Our target was a peptidoglycan-binding domain-containing protein from Spirulina subsalsa, possibly just one domain of it. The site lay across helices and an adjoining loop, where exposed hydrophobic side chains sat among charged ones.

The target sequence was: MKGSISATQIKFPILSEPLRLGSEGRFVKVLQLQLESQGFFLGRVDGVFGRNTLAAVRAFQAEFGLSIDGVVGAATWRNLGGEYYGREKVVFPMSIFS

We began with this 126-residue nanobody: QVQLQESGGGLVQAGGSLRLSCAASGNNSRIRIMGWYRQAPGKERELVASIFSTGAAGYADSVKGRFTISRDNAKNTVYLQMNSLKPEDTAVYYCAAATRSPYGRGRGATSADKYWGQGTQVTVSS

Backbone model:
């Protein structure tokens, strides 16, 4: 049986719209926490997608070979460990929903 | 363990300049981002500037255009050049660093560690 789950894993909500400069709310807090957890973010986890969050997202995108557009869409969100189900061209994560 | 040592704080007249330094020592090869926080009396600590090992930098709106963060990757040292200082810049300035996870990236990665310096006082008189 290979059912172990890391106690330190951040639980990500399913994102259905991109996050970008000016976005606010709970999804931005989750983004900031995950960026901080992975060592990309030193700013406050305040749920406001400001310039420090933008810089962290762009750094993440560069490191993972994504488009460095500062917008957290399907590819970026999934690379952060989340699921994306929305208007962008999304590939549904089969194993996470099973 | 990463140790951070700040220097360069002091007393300066409004309109003046200071340059802060923060040297990282110890097991510092995984440092991904370094930055400067400040804390004025009775206020919460706020991020002032940060810089990635790649050289990409970010700034708080209150200091943009006046402060410049830079780094020397060979020495794992970051600098904060503070120009056009104002009395409201008076604070203890703390260096901080975050490392990348020792197991890389993505799902299941262990949390990055964050490290703090002891702080250096900057006082800007009118």
């Amino acid at each position: 049986m290979k059912g172990s789950i890391s106690a330190t894993q951040i639980k990500f909500p399913i994102l259905s719209e991109p996050l970008r400069l000016g976005s606010e709310g709970r999804f931005v807090k989750v983004l900031q926490l995950q960026l901080e957890s992975q060592g990309f973010f030193l700013g406050r986890v305040d749920g406001v997608f400001g310039r420090n969050t933008l810089a962290a997202v762009r750094a993440f995108q560069a490191e993972f070979g994504l488009s460095i557009d500062g917008v957290v869409g399907a590819a970026t969100w999934r690379n952060l460990g989340g699921e994306y189900y929305g208007r962008e061209k999304v590939v549904f994560p089969m194993s996470i929903f099973s | 363990q990463v140790q951070l040592q700040e220097s360069g704080g002091g007393l300066v007249q409004a309109g003046g300049s200071l340059r802060l330094s923060c040297a990282a020592s110890g097991n510092n090869s995984r440092i991904r981002i370094m930055g400067w926080y400040r804390q004025a009396p009775g206020k919460e600590r706020e991020l002032v500037a940060s810089i990635f090992s790649t050289g990409a930098a970010g700034y708080a709106d209150s200091v943009k255009g006046r402060f410049t963060i830079s780094r020397d990757n060979a020495k794992n040292t970051v600098y904060l050049q503070m120009n056009s200082l104002k009395p409201e810049d008076t604070a203890v300035y703390y260096c901080a660093a975050a490392t990348r996870s020792p197991y890389g990236r993505g799902r299941g990665a262990t949390s990055a560690d964050k490290y703090w310096g002891q702080g250096t006082q900057v006082t800007v008189s009118s």

Numbering ran sequentially along each chain, without an antibody scheme. Each effect reflected how a structure predictor judged the interface, so structures and outcomes alike were computed, not measured.

At the start, the binder's Ile33, Tyr37 and Leu47 gathered around target Leu42, while its Phe52 lay against target Phe40, Ala55 and Ala59. Binder Arg32 and Lys114 formed salt bridges with target Glu63 and Glu36, respectively. Each mutant was built on the running best and compared with it.

## Mutant 1: T99D+R100L

With T99D+R100L in CDR3, predicted affinity fell. Binder Thr99 had only grazed target Gln38 and Gly39, and binder Arg100 target Gln38 and Glu63. The mutant had no reliable pose. A more negative loop may have suited the nearby glutamate poorly, but neither substitution was isolated. We kept the starting design.

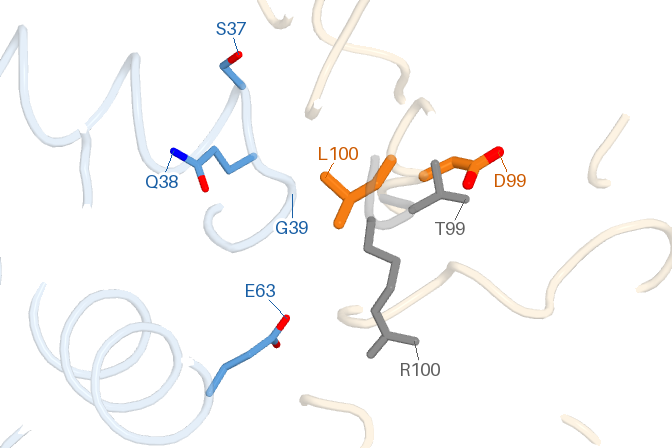
T99D+R100L laid onto the earlier pose near target Ser37, Gln38, Gly39 and Glu63, with old side chains gray, new ones orange and target residues blue. Each close-up shows one of several predicted models, with close polar atoms joined by dashes; the text goes by what most predictions agree on, which may be fewer bonds.

## Mutant 2: A56I+G58D

Predicted affinity rose with A56I+G58D in CDR2. Neither original residue had held a steady contact. Now binder Ile56 brushed target Ala55, and binder Asp58 packed against target Arg51 and formed a salt bridge with it. Charge pairing was a plausible explanation, though the credit belonged to both substitutions together. This became the running best.

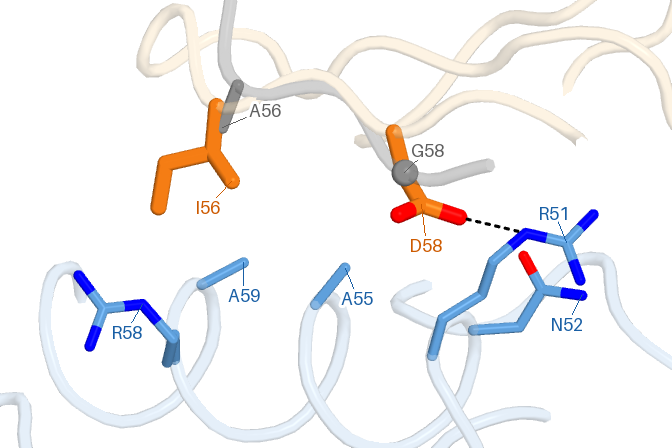
A56I+G58D beside target Arg51, Asn52, Ala55, Arg58 and Ala59.

## Mutant 3: I33D+K114F

I33D+K114F, in CDR1 and CDR3, made predicted affinity fall sharply. Both binder residues had leaned on target Leu42, and Lys114 had also paired with target Glu36. No dependable pose remained. Placing a carboxylate by a leucine and removing a salt bridge could each have been costly, and we kept neither change.

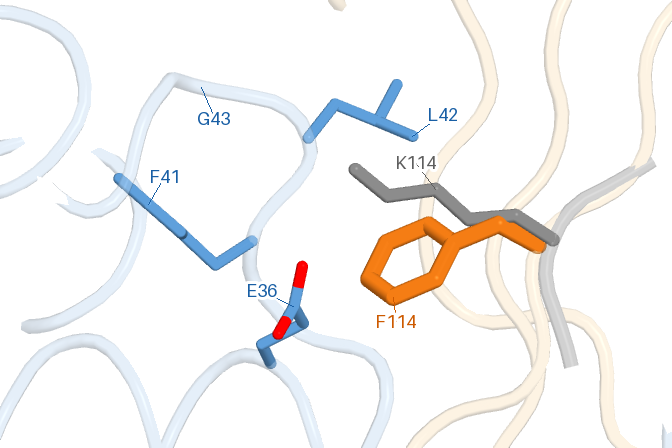
K114F laid onto the earlier pose near target Glu36, Phe41, Leu42 and Gly43.

## Mutant 4: A57T

For A57T in CDR2, predicted affinity was higher. Neither alanine nor threonine touched the target consistently, but the neighboring binder Asp58 gained packing against target Ala55. The branched threonine may have steadied the local backbone, an indirect effect. We carried it forward.

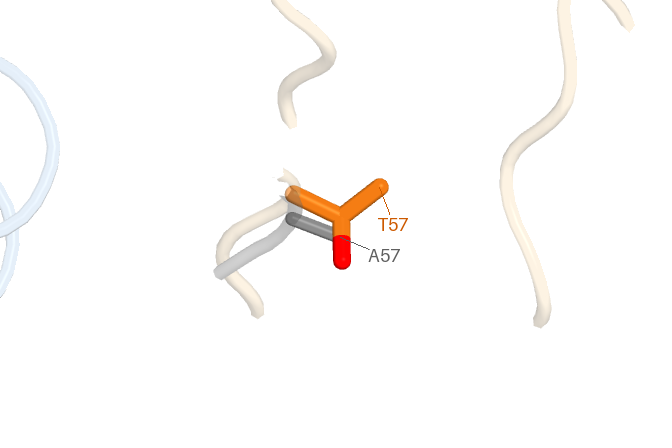
A57T, with no target residue close enough to draw.

## Mutant 5: S53Y+G104M

The pair S53Y+G104M, in CDR2 and CDR3, gave lower predicted affinity. Binder Tyr53 hydrogen-bonded to target Glu63, which serine had hardly reached, while Met104 lost the glycine's faint contact with target Gln38. Elsewhere, binder Glu44, Ile56 and Arg105 let go of target Arg44, Arg58 and Asn79, respectively. Those losses apparently outweighed the new bond, and the running best stood.

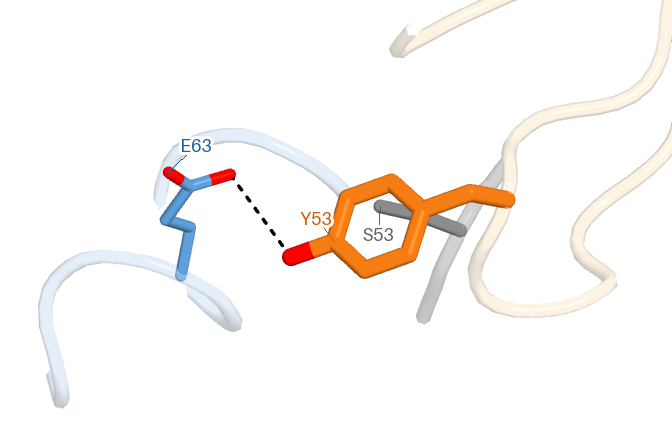
S53Y beside target Glu63.

## Mutant 6: P102F

P102F in CDR3 left predicted affinity about level. Neither ring made steady contact. Binder Asp61 gained a salt bridge with target Arg51, but binder Lys64 also approached that like charge, and binder Arg105 lost target Phe64 and Asn79. These changes may have offset one another. Proline stayed.

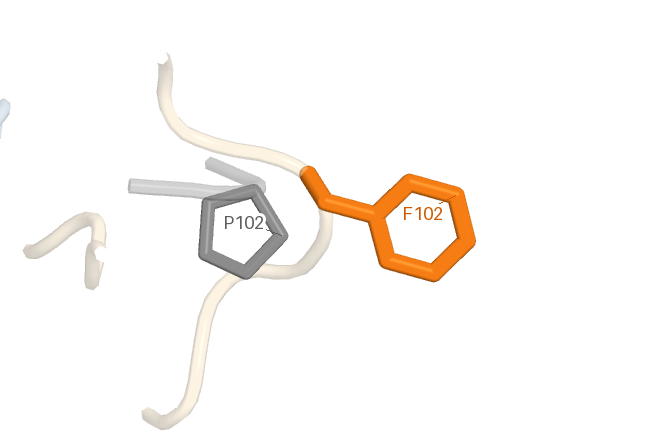
P102F, with no target residue within drawing range.

## Mutant 7: S101P

Next door, S101P raised predicted affinity. Binder Ser101 had skimmed target Ser37 and Gln38; proline packed against Gln38, and binder Ser111 settled against Ser37. Proline restricts the backbone, so it may have held CDR3 in a useful shape.

The gain came even though binder Tyr59 lost a backbone hydrogen bond to target Arg51, binder Lys64 neared that arginine, and binder Arg105 left target Phe64 and Asn79. Pro101 joined the running best.

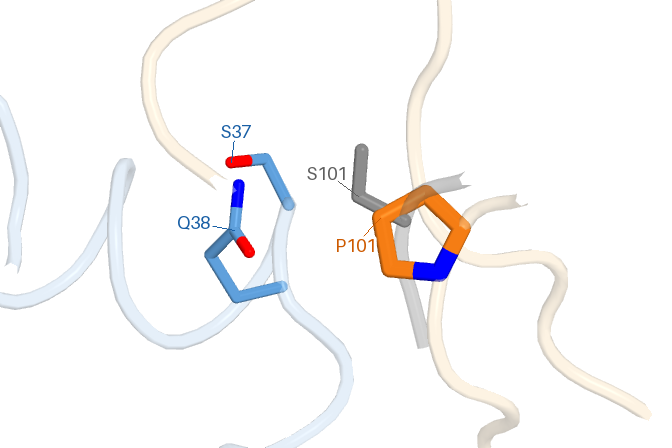
S101P against target Ser37 and Gln38.

## Mutant 8: R32I+G106F

Predicted affinity fell with R32I+G106F, in CDR1 and CDR3. Binder Ile32 still covered target Gly39 and Phe40, but it could not reproduce the arginine's salt bridge to Glu63 or hydrogen bond to the Gln38 backbone. Binder position 106 had no stable contact either way, and the pose shifted. The missing polar interactions were the likelier cause, though not an isolated one. We dropped both substitutions.

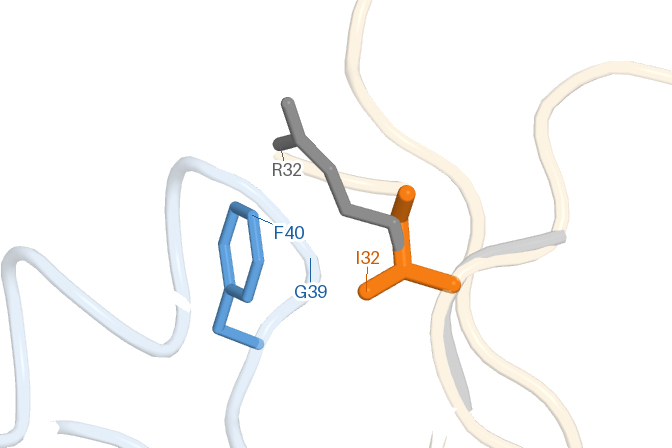
R32I near target Gly39 and Phe40, with the old binder laid onto the new pose.

## Mutant 9: G104L

After G104L in CDR3, predicted affinity was essentially unchanged. Like glycine, leucine found no lasting partner on the target, so its hydrophobic surface apparently went unused. We retained glycine.

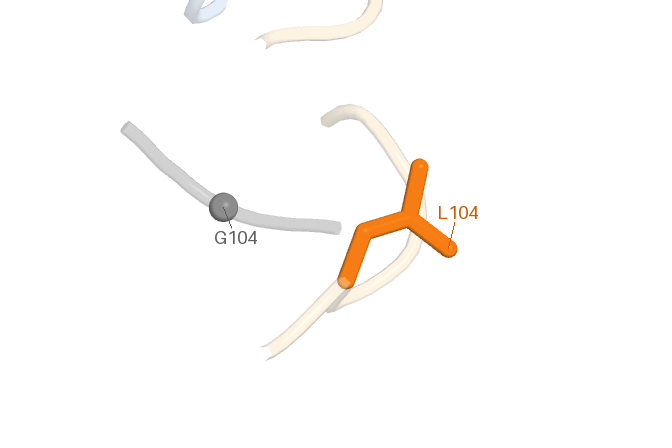
G104L, with the old binder laid onto the new pose and no target residue near enough to draw.

## Mutant 10: R105S

R105S, also in CDR3, made little difference to predicted affinity. By now binder Arg105 had no steady contact, and serine merely brushed target Gln38. The charge seemed dispensable, but the running best stayed as it was.

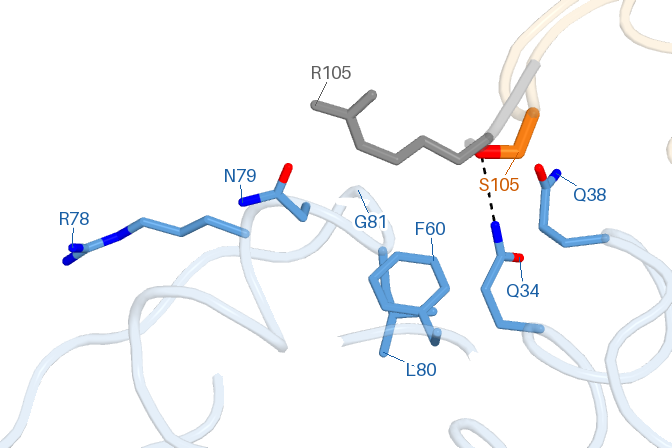
R105S with target Gln34, Gln38, Phe60, Arg78, Asn79, Leu80 and Gly81.

## Mutant 11: F52A

With F52A in CDR2, predicted affinity rose. The binder's phenylalanine had touched target Phe40, Ala55, Ala56 and Ala59, whereas alanine reached only Ala59. Why would less contact help?

The pose shifted. Binder Tyr37 traded its hydrogen bond to the target's Leu42 backbone for a hydrogen bond and packing with target Asn52. Binder Leu47 moved from target Leu42 to Arg51, and binder Ile56 left target Ala59. The ring may have been a wedge that kept the framework from seating against the helix. This mutant became the running best.

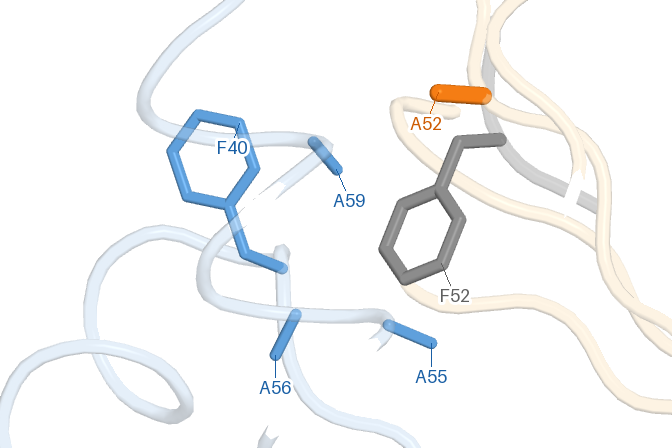
F52A facing target Phe40, Ala55, Ala56 and Ala59.

## Mutant 12: R32K+R100S

Predicted affinity held roughly steady with R32K+R100S, in CDR1 and CDR3. Binder Lys32 lost the hydrogen bond to the target's Gln38 backbone, but kept the packing on Gly39 and Phe40 and the salt bridge to Glu63, which it also lay against. Binder position 100 stayed at the fringe of target Gln38 and Gly39. Set beside the isoleucine mutant, this suggested that positive charge mattered most at binder position 32. Neither substitution was adopted.

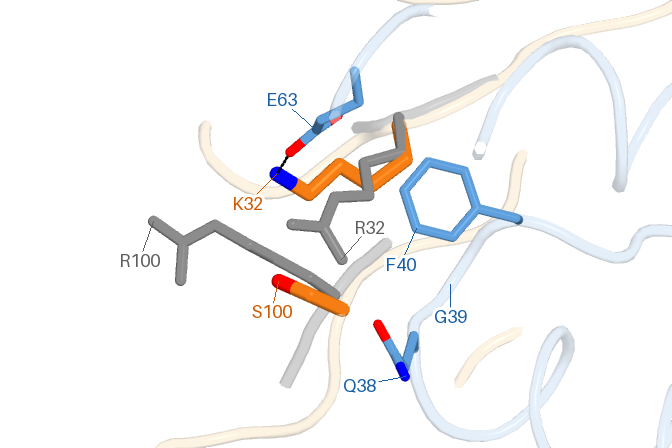
R32K+R100S near target Gln38, Gly39, Phe40 and Glu63.

## Mutant 13: I33L+A97Y

I33L+A97Y, in CDR1 and CDR3, lowered predicted affinity. Binder Ile33 had spanned target Phe40 and Leu42, but leucine held only Leu42. Binder Tyr97, like the alanine, scarcely met that leucine, although binder Ala98 gained packing there. Either altered branching or the tyrosine's bulk could have spoiled the fit, so both were left behind.

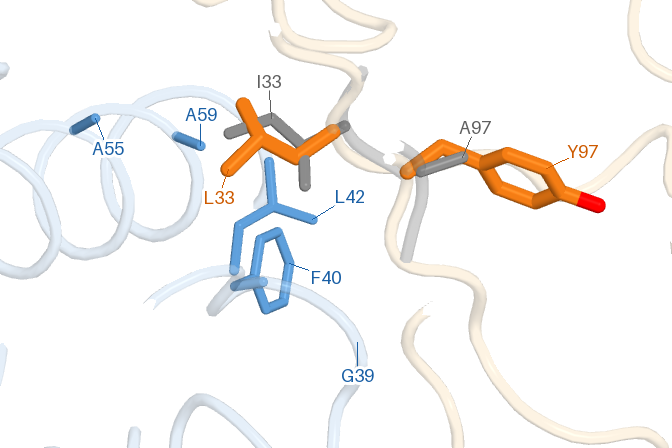
I33L+A97Y near target Gly39, Phe40, Leu42, Ala55 and Ala59.

## Mutant 14: I33F+T57Y

Predicted affinity was lower for I33F+T57Y, in CDR1 and CDR2. Binder Phe33 added target Ala55 and Ala59 to the isoleucine's partners, and binder Tyr57 preserved a backbone hydrogen bond that threonine by then made to target Arg58. Binder Ile56 gained target Ala59, and binder Ala96 and Ala98 gained target Leu42.

However, binder Tyr37 and Leu47 lost target Asn52 and Arg51, respectively. Added bulk may have undone the seating that followed F52A. We kept the running best.

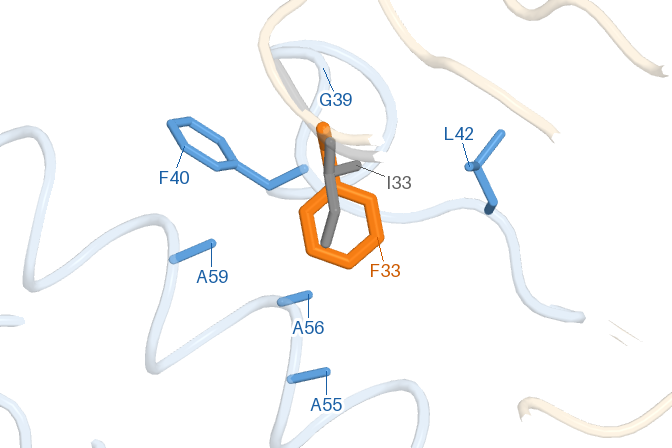
I33F among target Gly39, Phe40, Leu42, Ala55, Ala56 and Ala59.

## Mutant 15: I56L

I56L in CDR2 barely moved predicted affinity. Both isomers nestled against target Arg58, Ala62 and Ile68, suggesting that this patch accepted either aliphatic shape. Isoleucine remained.

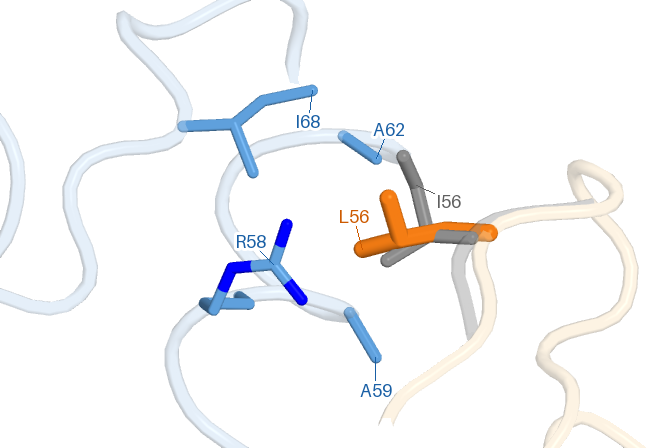
I56L beside target Arg58, Ala59, Ala62 and Ile68.

## Mutant 16: I33Y

With I33Y in CDR1, predicted affinity fell steeply. Binder Tyr33 kept target Phe40 and Leu42 and reached Ala55 and Ala59, while binder Ala98 gained target Leu42. The contacts alone did not explain the loss. Crowding, or burial of a hydroxyl among nonpolar groups, might have. This single substitution showed that the position itself was sensitive, and we kept Ile33.

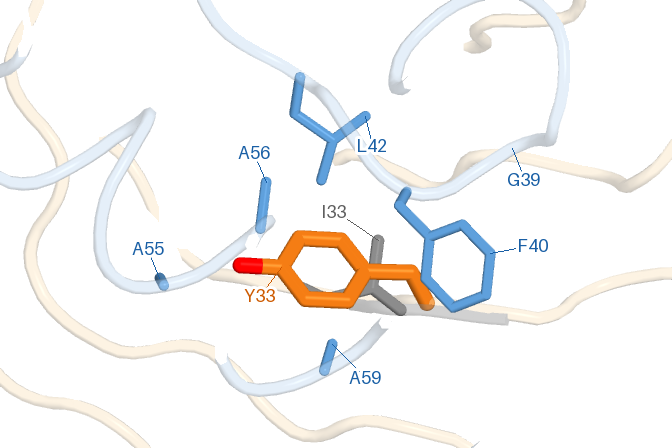
I33Y among target Gly39, Phe40, Leu42, Ala55, Ala56 and Ala59.

## Mutant 17: A97V+K114L

A97V+K114L in CDR3 gave much lower predicted affinity. Binder Lys114 had packed against target Glu36 and Leu42, salt-bridged Glu36 and hydrogen-bonded to the Gly43 backbone. Leucine only grazed target Leu42, as did both residues at binder position 97. Binder Tyr37 returned from target Asn52 to the Leu42 backbone, and binder Leu47 lost target Arg51. Losing the lysine's amino group probably mattered, though valine may have contributed. Neither change survived.

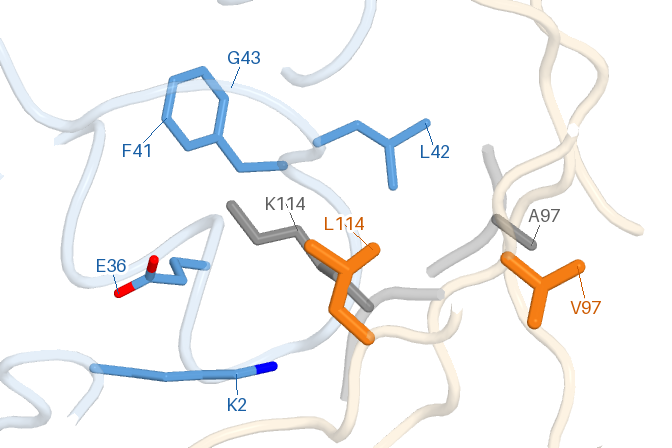
A97V+K114L near target Lys2, Glu36, Phe41, Leu42 and Gly43.

## Mutant 18: G35R

Predicted affinity fell a long way with G35R in CDR1. Binder Gly35 had sat just within reach of target Leu42, and with arginine no trustworthy pose emerged. There was probably no room for a long, charged side chain by that hydrophobic residue. Glycine stayed.

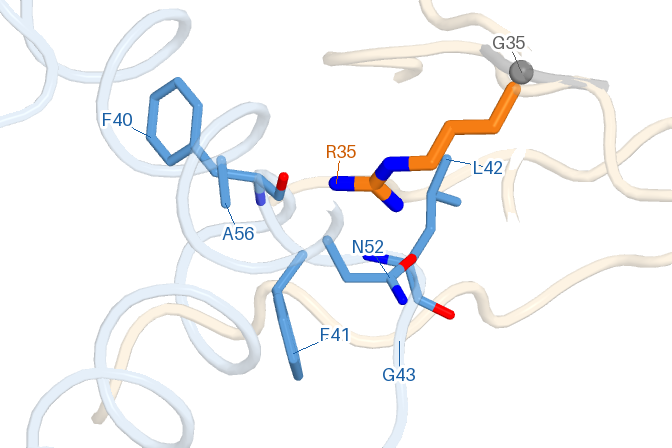
G35R laid onto the earlier pose near target Phe40, Phe41, Leu42, Gly43, Asn52 and Ala56.

## Mutant 19: A52E

For A52E in CDR2, predicted affinity was far lower. Binder Glu52 touched target Phe40 as well as Ala59, and the pose shifted. Binder Tyr37 and Leu47 went back from target Asn52 and Arg51 to Leu42, and binder Ile56 regained target Ala59. That resembled the arrangement with phenylalanine, suggesting that bulk obstructed the seating, perhaps compounded here by an unpaired charge. We retained alanine.

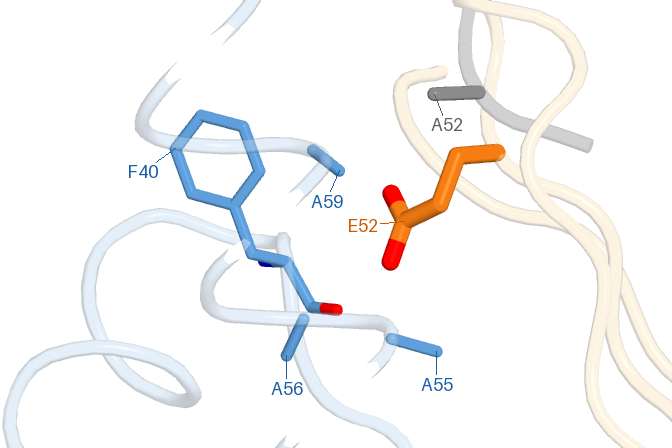
A52E facing target Phe40, Ala55, Ala56 and Ala59.

## The final design and its target

The best design overall was mutant 11, carrying F52A+A56I+A57T+G58D+S101P. Its predicted affinity was far higher than at the start, and its interface was modelled with confidence.

Its sequence was: QVQLQESGGGLVQAGGSLRLSCAASGNNSRIRIMGWYRQAPGKERELVASIASTGITDYADSVKGRFTISRDNAKNTVYLQMNSLKPEDTAVYYCAAATRPPYGRGRGATSADKYWGQGTQVTVSS

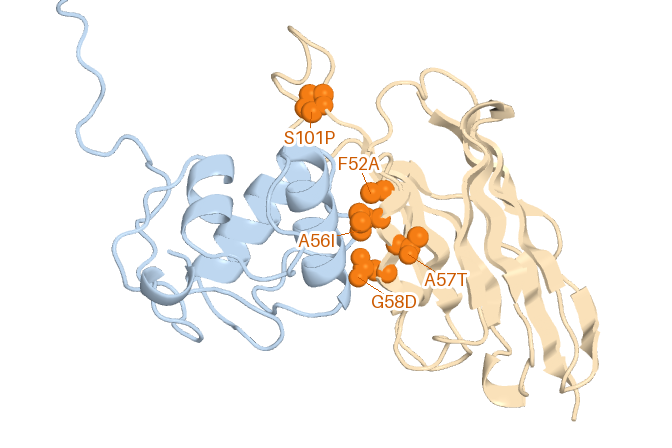
The final complex, with the target pale blue, the binder pale orange and side chains differing from the start as orange spheres.

So what did this target want? At the hydrophobic center, the predictions favored a compact fit: binder Ile33 across target Phe40 and Leu42, glycine at binder position 35, and alanine at 52. That appeared to let binder Tyr37 and Leu47 settle against target Asn52 and Arg51.

Around the center, they favored complementary charges: arginine or lysine at binder position 32 for target Glu63, and Lys114 for target Glu36, although that evidence came from paired substitutions. Binder Asp58 ended up paired with target Arg58, and binder Asp61 with target Arg51. Isoleucine or leucine at binder position 56 suited target Ala62 and Ile68, with Thr57 alongside, and binder Pro101 suited target Ser37 and Gln38.

The predictions disfavored large or charged side chains at binder positions 33, 35 and 52, and mutants that made either basic anchor hydrophobic. Extra hydrophobic bulk at binder positions 102 and 104 offered no predicted benefit. How the binder sat seemed to matter more than how much any one side chain touched.